**Client:** The target is a histidine kinase from Bacillota.

Target sequence: MARILIAEDEEVLRMLMVDTLEDEGHELDEAADGEEAINSIMENDYDLILLDHMMPLYTGLEVIEKIRKSPDKGMVKIMMVSAKSQQADKDLVLKSGADYFIAKPYSPAELVQRIEDILNEEN

Starting minibinder: QLPPVDLKKLKRELSDEAFFAFLRRYFYGYLAIKLEKGEMTPDEAEDLSAIFRSFMRYMEERARQ

Predicted structure:
């Protein structure tokens, strides 16, 4: 069981992701934009952040930049959700500050398995 | 600009068939608005559509169990 924040702009996909991951036994919080994501991360303790790169107000990169500067939240594990073309850009990937990546389009099975692999690495 | 919706409430109150039909209408309405406003590219919309279709298949399979 882990506490996960999902930062995704589109309400239906966000709900589908939450429903899928709650069925796996995780506790989910939601953010609809980068500002909400930053506020939630600063006010709560999460095991993992799923962060869409293309959100209103702040891009995923801008969110990571702000979080990494935090004295007590700067080490939170972040998985970036982005297009394959963006993940193929090695300079972007190395400089993003994200710990993990998943490429769009992904399936529910891929999402569930990727999260399980990440969480098991910490244990 | 779609109105806010309490999707958890709708999931509880609607049959599976009605809920899945609502999700399709709402999701594709969102895409149509973003494309019309130029806030999303066709490639981005296709990526989201592929993700959405895979989640809908996943949800529909679980509903049959």

**Consultant:** Every structure and effect on binding discussed here is a computational prediction, not a measurement.

**Client:** The first step changes binder tyrosine 26 to arginine and tyrosine 58 to phenylalanine. On the target, Tyr26 touches Val12, and Tyr58 touches Thr20 and Pro108.

**Consultant:** The calculation favors the pair, which becomes the reference. Arg26 keeps Val12 and forms a salt bridge with target Glu11, while Phe58 retains only Pro108. Binder Lys34 also pairs with target Asp9. Matching these acidic residues probably helps, though neither change is tested alone.

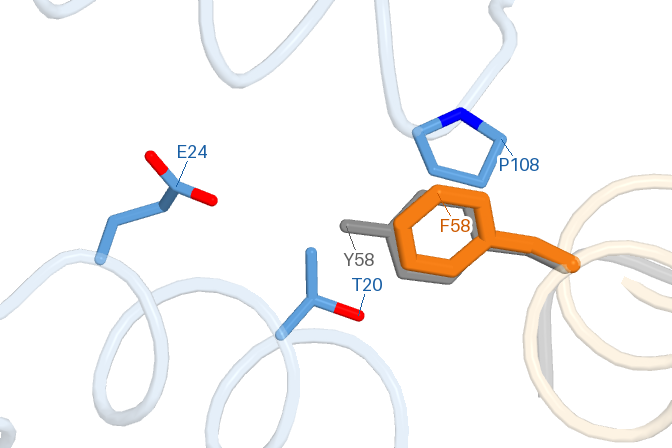
Tyrosine 58 to phenylalanine, with the old side chain gray, the new one orange, and target Thr20, Glu24 and Pro108 blue. Each close-up shows one of several predicted models, with close polar atoms joined by dashes; the text follows the consensus of the predictions, so the two can differ.

**Client:** What about leucine 23 to lysine, in the binder's second helix? The leucine rests against target Val12 and Met15.

**Consultant:** That is expected to be a much weaker binder. Lys23 keeps Met15 and bridges to target Asp19, but leaves Val12, and neighboring binder residues lose packing. A charge seems a poor fit for this nonpolar patch.

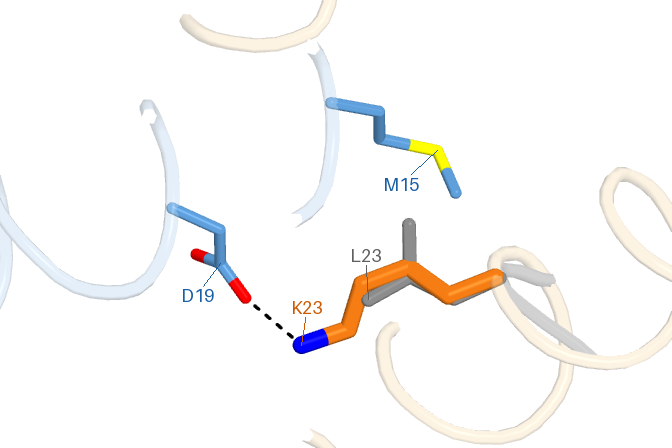
Leucine 23 to lysine near target Met15 and Asp19, with the old binder overlaid on the new pose.

**Client:** And isoleucine 51 to tryptophan, in the third helix? Ile51 meets target Leu13, Lys104, Pro105 and Tyr106.

**Consultant:** It is far inferior by the score. Tryptophan keeps those partners and adds target Met17, while binder Phe27 loses target Val12. The large ring may disturb how the helices sit.

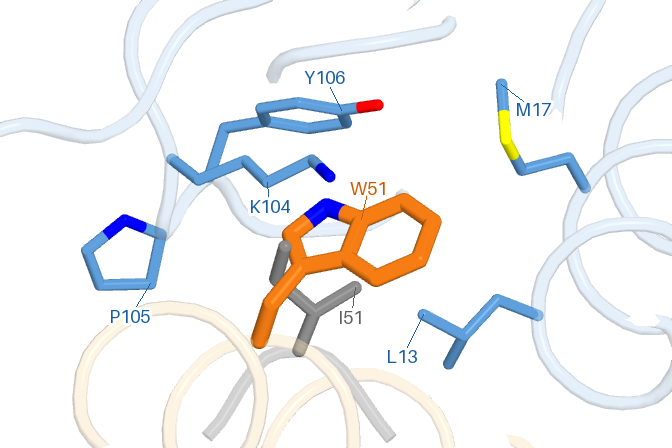
Isoleucine 51 to tryptophan among target Leu13, Met17, Lys104, Pro105 and Tyr106.

**Client:** Next come aspartate 47 to isoleucine and serine 54 to valine. The originals touch target Lys104 and Ser107, respectively.

**Consultant:** The calculation strongly disfavors them, and the binder cannot be placed reliably. Polar side chains may suit this target loop better than branched, greasy ones, but either change could be responsible.

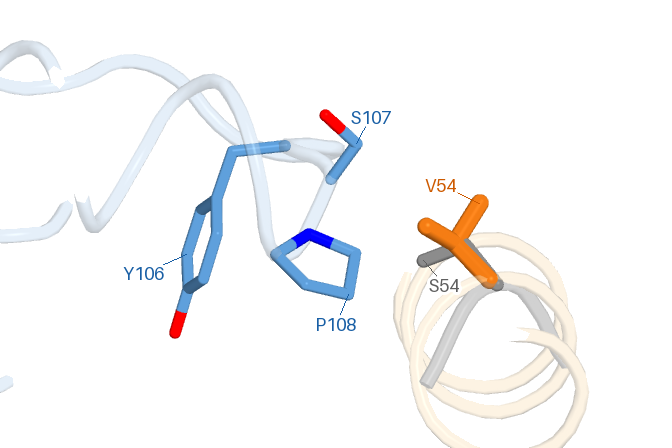
Serine 54 to valine, overlaid on the earlier pose beside target Tyr106, Ser107 and Pro108.

**Client:** How does leucine 31 to valine fare? This second-helix leucine has no consistent target contact.

**Consultant:** It is about level by the score, so the reference stays. Valine finds no lasting partner either, which may explain the tolerance, although binder Leu48 slips off target Leu13.

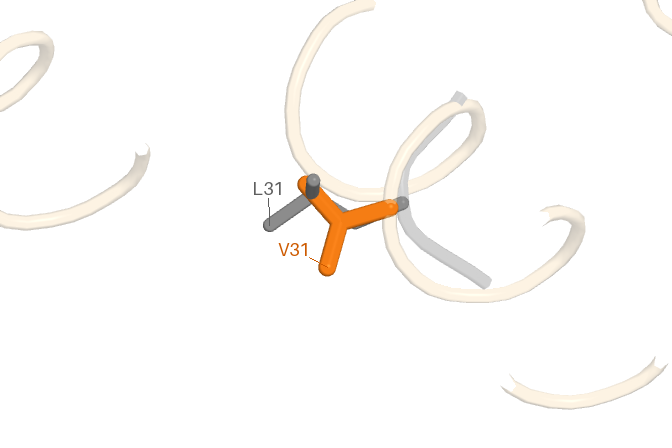
Leucine 31 to valine, with no target residue near enough to show.

**Client:** What of phenylalanine 27 to histidine? That second-helix ring lies against target Glu10 and Val12.

**Consultant:** A far weaker binder is expected. No trustworthy bound arrangement emerges, so I can only infer that the smaller, more polar ring cannot replace phenylalanine's packing.

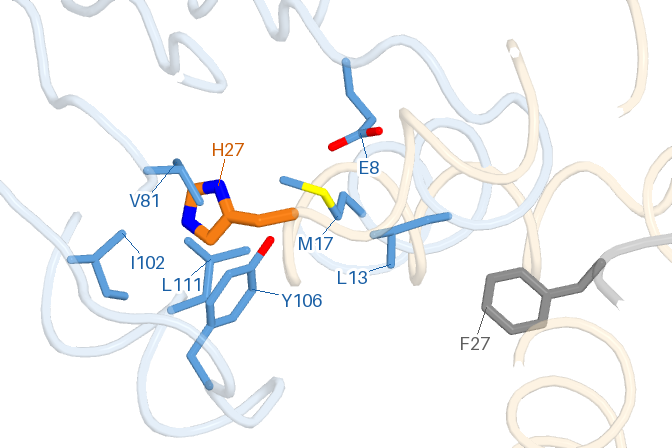
Phenylalanine 27 to histidine, overlaid on the earlier pose, with target residues including Glu8, Leu13 and Tyr106.

**Client:** Now take tyrosine 30 to lysine with phenylalanine 52 to tryptophan. Tyr30 hydrogen-bonds to target Asp9 and touches Glu10; Phe52 covers target Val12 and Leu16.

**Consultant:** This step is disfavored by the calculation. Lys30 turns to a salt bridge with target Glu11, Trp52 keeps the same partners, and binder Arg26 loses Val12. The cost could lie in the missing hydrogen bond or the added bulk.

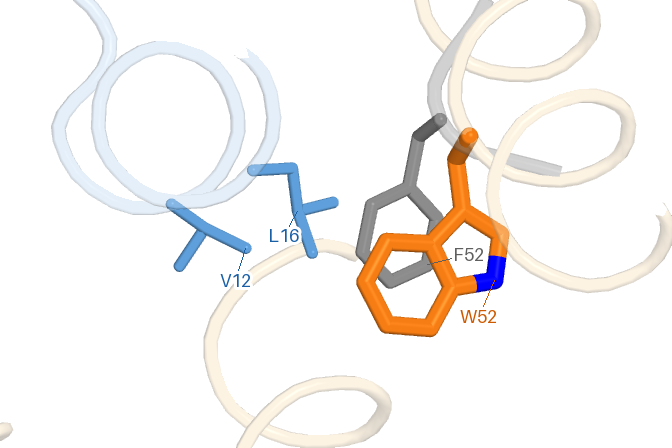
Phenylalanine 52 to tryptophan beside target Val12 and Leu16.

**Client:** And phenylalanine 55 to glutamine? From the third helix, Phe55 reaches target Leu16, Met17, Thr20, Tyr106 and Pro108.

**Consultant:** By the score, it is inferior. Glutamine holds Leu16 and Pro108 and hydrogen-bonds to Thr20, but gives up Met17 and Tyr106. The binder's polar links to target Asp9 also go. This largely hydrophobic pocket apparently prefers a ring to an amide.

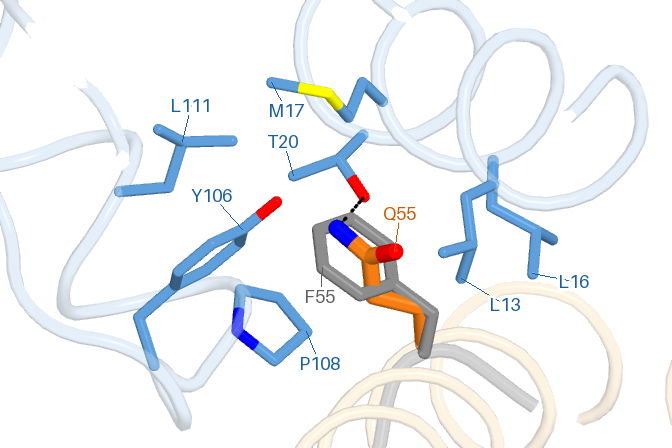
Phenylalanine 55 to glutamine among target Leu16, Met17, Thr20, Tyr106 and Pro108.

**Client:** What about isoleucine 51 to tyrosine, where the isoleucine sits between target Leu13 and the Lys104 to Tyr106 loop?

**Consultant:** The calculation heavily disfavors it. Tyrosine retains those contacts and hydrogen-bonds to Tyr106, yet the binder's second helix loses links to target Asp9 and Glu10. As with tryptophan, bulk here seems to unsettle the interface elsewhere.

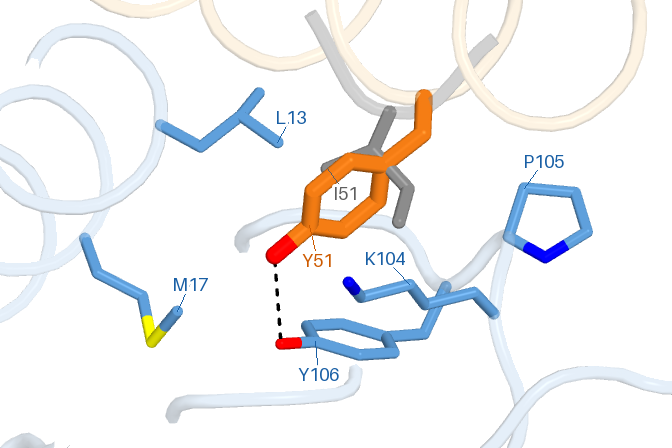
Isoleucine 51 to tyrosine near target Leu13, Lys104, Pro105 and Tyr106.

**Client:** Consider phenylalanine 27 to isoleucine with glutamate 44 to asparagine. Phe27 touches target Glu10 and Val12, and Glu44 touches target Met54.

**Consultant:** That is expected to be a weaker binder. Ile27 keeps both partners, but Asn44 has no stable contact, and binder Lys34 loses its bridge to target Asp9. Those losses may matter, though the changes cannot be separated.

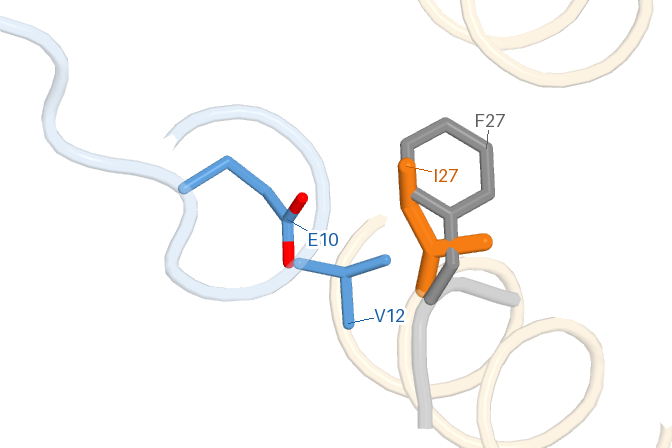
Phenylalanine 27 to isoleucine beside target Glu10 and Val12.

**Client:** How about leucine 7 to methionine, in the first helix, with leucine 23 to tryptophan? Both leucines contact target Val12 and Met15, and Leu7 also reaches Glu11.

**Consultant:** The pair is much inferior by the score. Both new residues keep Met15 but leave Val12, and Met7 trades Glu11 for target Asp19. Leucines probably fit around Val12 more closely.

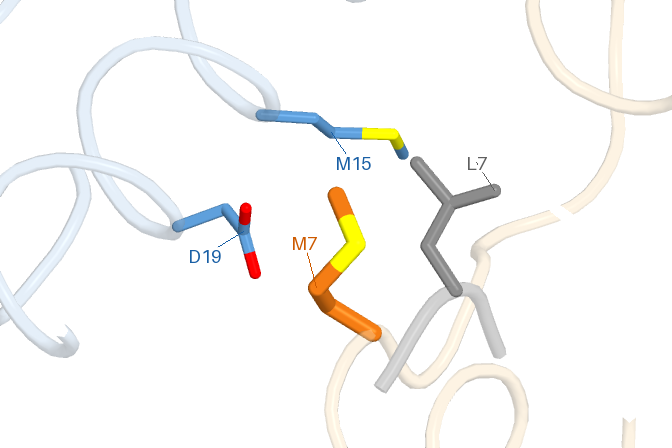
Leucine 7 to methionine near target Met15 and Asp19, with the old binder overlaid on the new pose.

**Client:** And isoleucine 51 to threonine? The isoleucine still touches target Leu13, Lys104, Pro105 and Tyr106.

**Consultant:** A stronger binder is expected, and it becomes the reference. Thr51 keeps Leu13 and Tyr106 and hydrogen-bonds to the latter's backbone. Binder Asp47 and Leu48 pick up Pro105 and Lys104, respectively. A small side chain with a hydroxyl likely lets the helix settle against this loop.

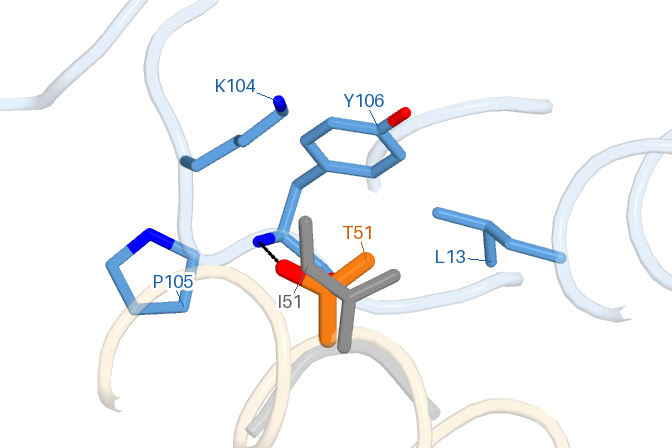
Isoleucine 51 to threonine among target Leu13, Lys104, Pro105 and Tyr106.

**Client:** Next is phenylalanine 27 to isoleucine with methionine 56 to leucine. Phe27 now rests on target Glu10, and Met56 on target Leu16.

**Consultant:** These are strongly disfavored by the calculation. Ile27 keeps Glu10, but Leu56 only grazes Leu16, and binder Lys11 loses its salt bridge to target Asp19. Leucine may lack the reach, although Ile27, present in both unfavorable pairs that test it, is also suspect.

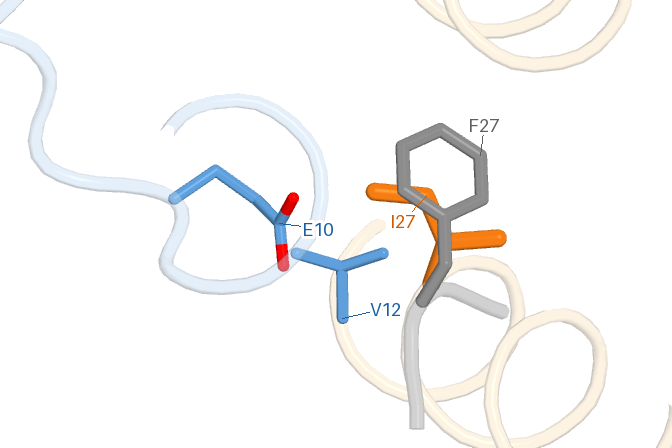
Phenylalanine 27 to isoleucine with target Glu10 and Val12.

**Client:** What happens with threonine 51 to phenylalanine? Thr51 touches target Leu13 and bonds to the Tyr106 backbone.

**Consultant:** It is expected to bind far more weakly. The ring adds target Met17 and Pro105 but forfeits the hydrogen bond, and binder Asp47 and Ser54 lose loop contacts. Every aromatic tried here fares badly, suggesting limited room.

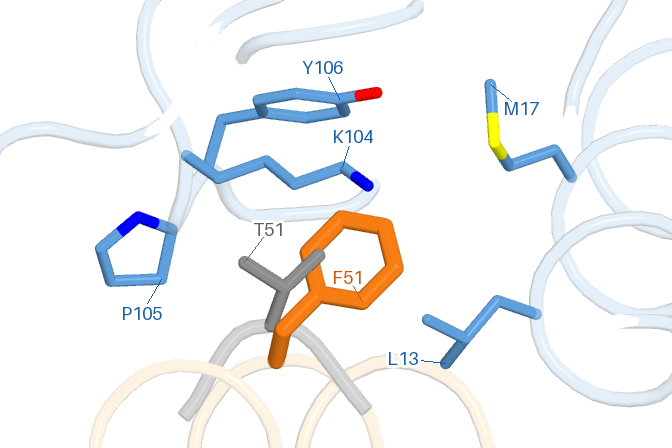
Threonine 51 to phenylalanine among target Leu13, Met17, Pro105 and Tyr106.

**Client:** And arginine 62 to lysine? Late in the third helix, Arg62 forms a salt bridge with target Asp23.

**Consultant:** The calculation has no real preference, so arginine stays. Lysine makes the same bridge, suggesting that either positive side chain serves.

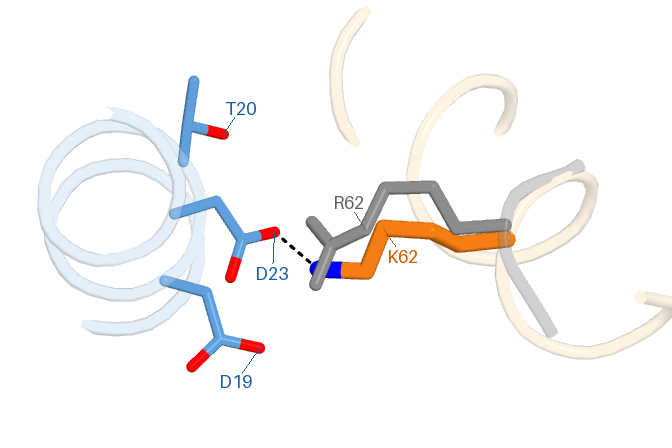
Arginine 62 to lysine near target Asp19, Thr20 and Asp23.

**Client:** What about methionine 59 to alanine, on the same helix? Met59 leans on target Leu16.

**Consultant:** It is superior by the score and becomes the reference. Alanine hardly reaches Leu16, and no new contacts explain the gain. Perhaps removing a long, flexible side chain eases crowding.

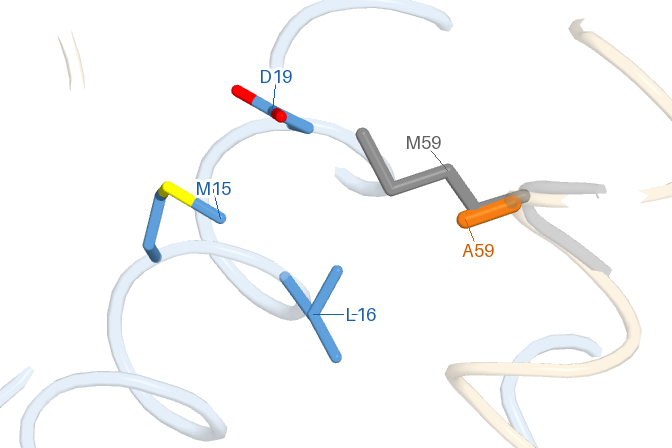
Methionine 59 to alanine beside target Met15, Leu16 and Asp19.

**Client:** Take phenylalanine 55 to isoleucine with arginine 62 to asparagine. Phe55 now touches target Leu13, Leu16, Met17, Thr20, Tyr106 through Pro108, and Leu111; Arg62 pairs with target Asp23.

**Consultant:** The calculation disfavors this by a wide margin. Ile55 retains only Leu13, Leu16, Met17 and Pro108, and Asn62 loses the bridge. An underfilled pocket and a missing charge pair may both contribute.

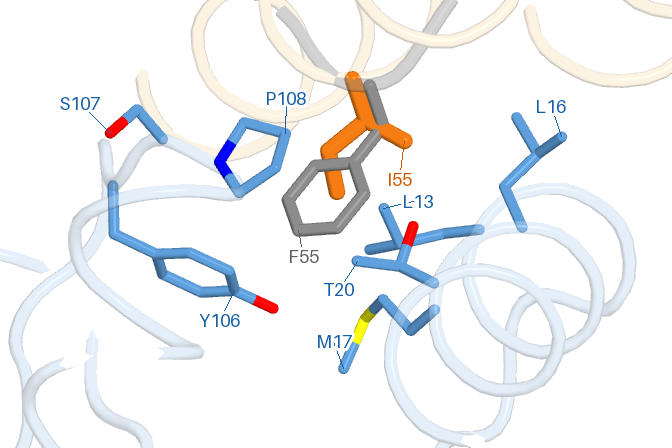
Phenylalanine 55 to isoleucine among target Leu13, Leu16, Met17, Tyr106 and Pro108.

**Client:** And glutamate 44 to glutamine? This third-helix residue now just brushes target Met54, Ala83 and Gln86.

**Consultant:** Predicted binding is about the same, and the reference stands. Glutamine skims the same residues, while binder Asp47 gains a hydrogen bond to the backbone of target Lys84. The charge at position 44 appears unimportant.

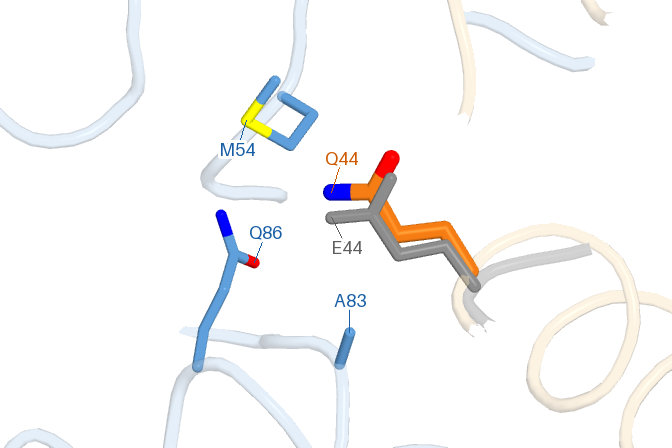
Glutamate 44 to glutamine near target Met54, Ala83 and Gln86.

**Client:** Which design comes out best overall?

**Consultant:** The one carrying Arg26, Thr51, Phe58 and Ala59, expected to be a far stronger binder than the start.

Its sequence: QLPPVDLKKLKRELSDEAFFAFLRRRFYGYLAIKLEKGEMTPDEAEDLSATFRSFMRFAEERARQ

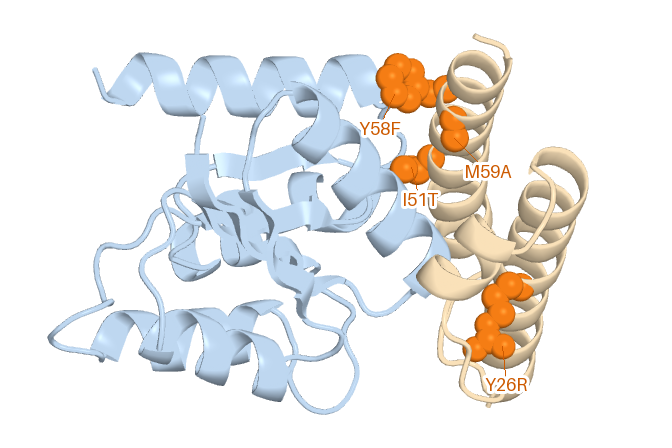
The final complex, with the target pale blue, the binder pale orange, and side chains that differ from the start as orange spheres.

**Client:** So what does this target want from a binder?

**Consultant:** The predictions favor a hydrophobic center with polar edges. Binder Phe55 fills the pocket around target Leu13, Leu16, Met17 and Pro108, flanked by binder Phe52, Met56 and Phe58. Binder Leu7 and Leu23 cover the target's Val12 and Met15 patch, and Phe27 is best kept against target Glu10.

At the edges, binder Lys11, Arg26, Lys34 and Arg62 supply positive charges for target Asp19, Glu11, Asp9 and Asp23, respectively, and binder Tyr30 hydrogen-bonds to Asp9. Small side chains are favored at two binder positions: threonine at 51, bonding to the target backbone, and alanine at 59.

The calculation argues against aromatics at 51, lysine at 23, histidine at 27, glutamine at 55, and making 47 and 54 hydrophobic together. An added salt bridge or hydrogen bond does not appear to compensate for disturbing the central packing.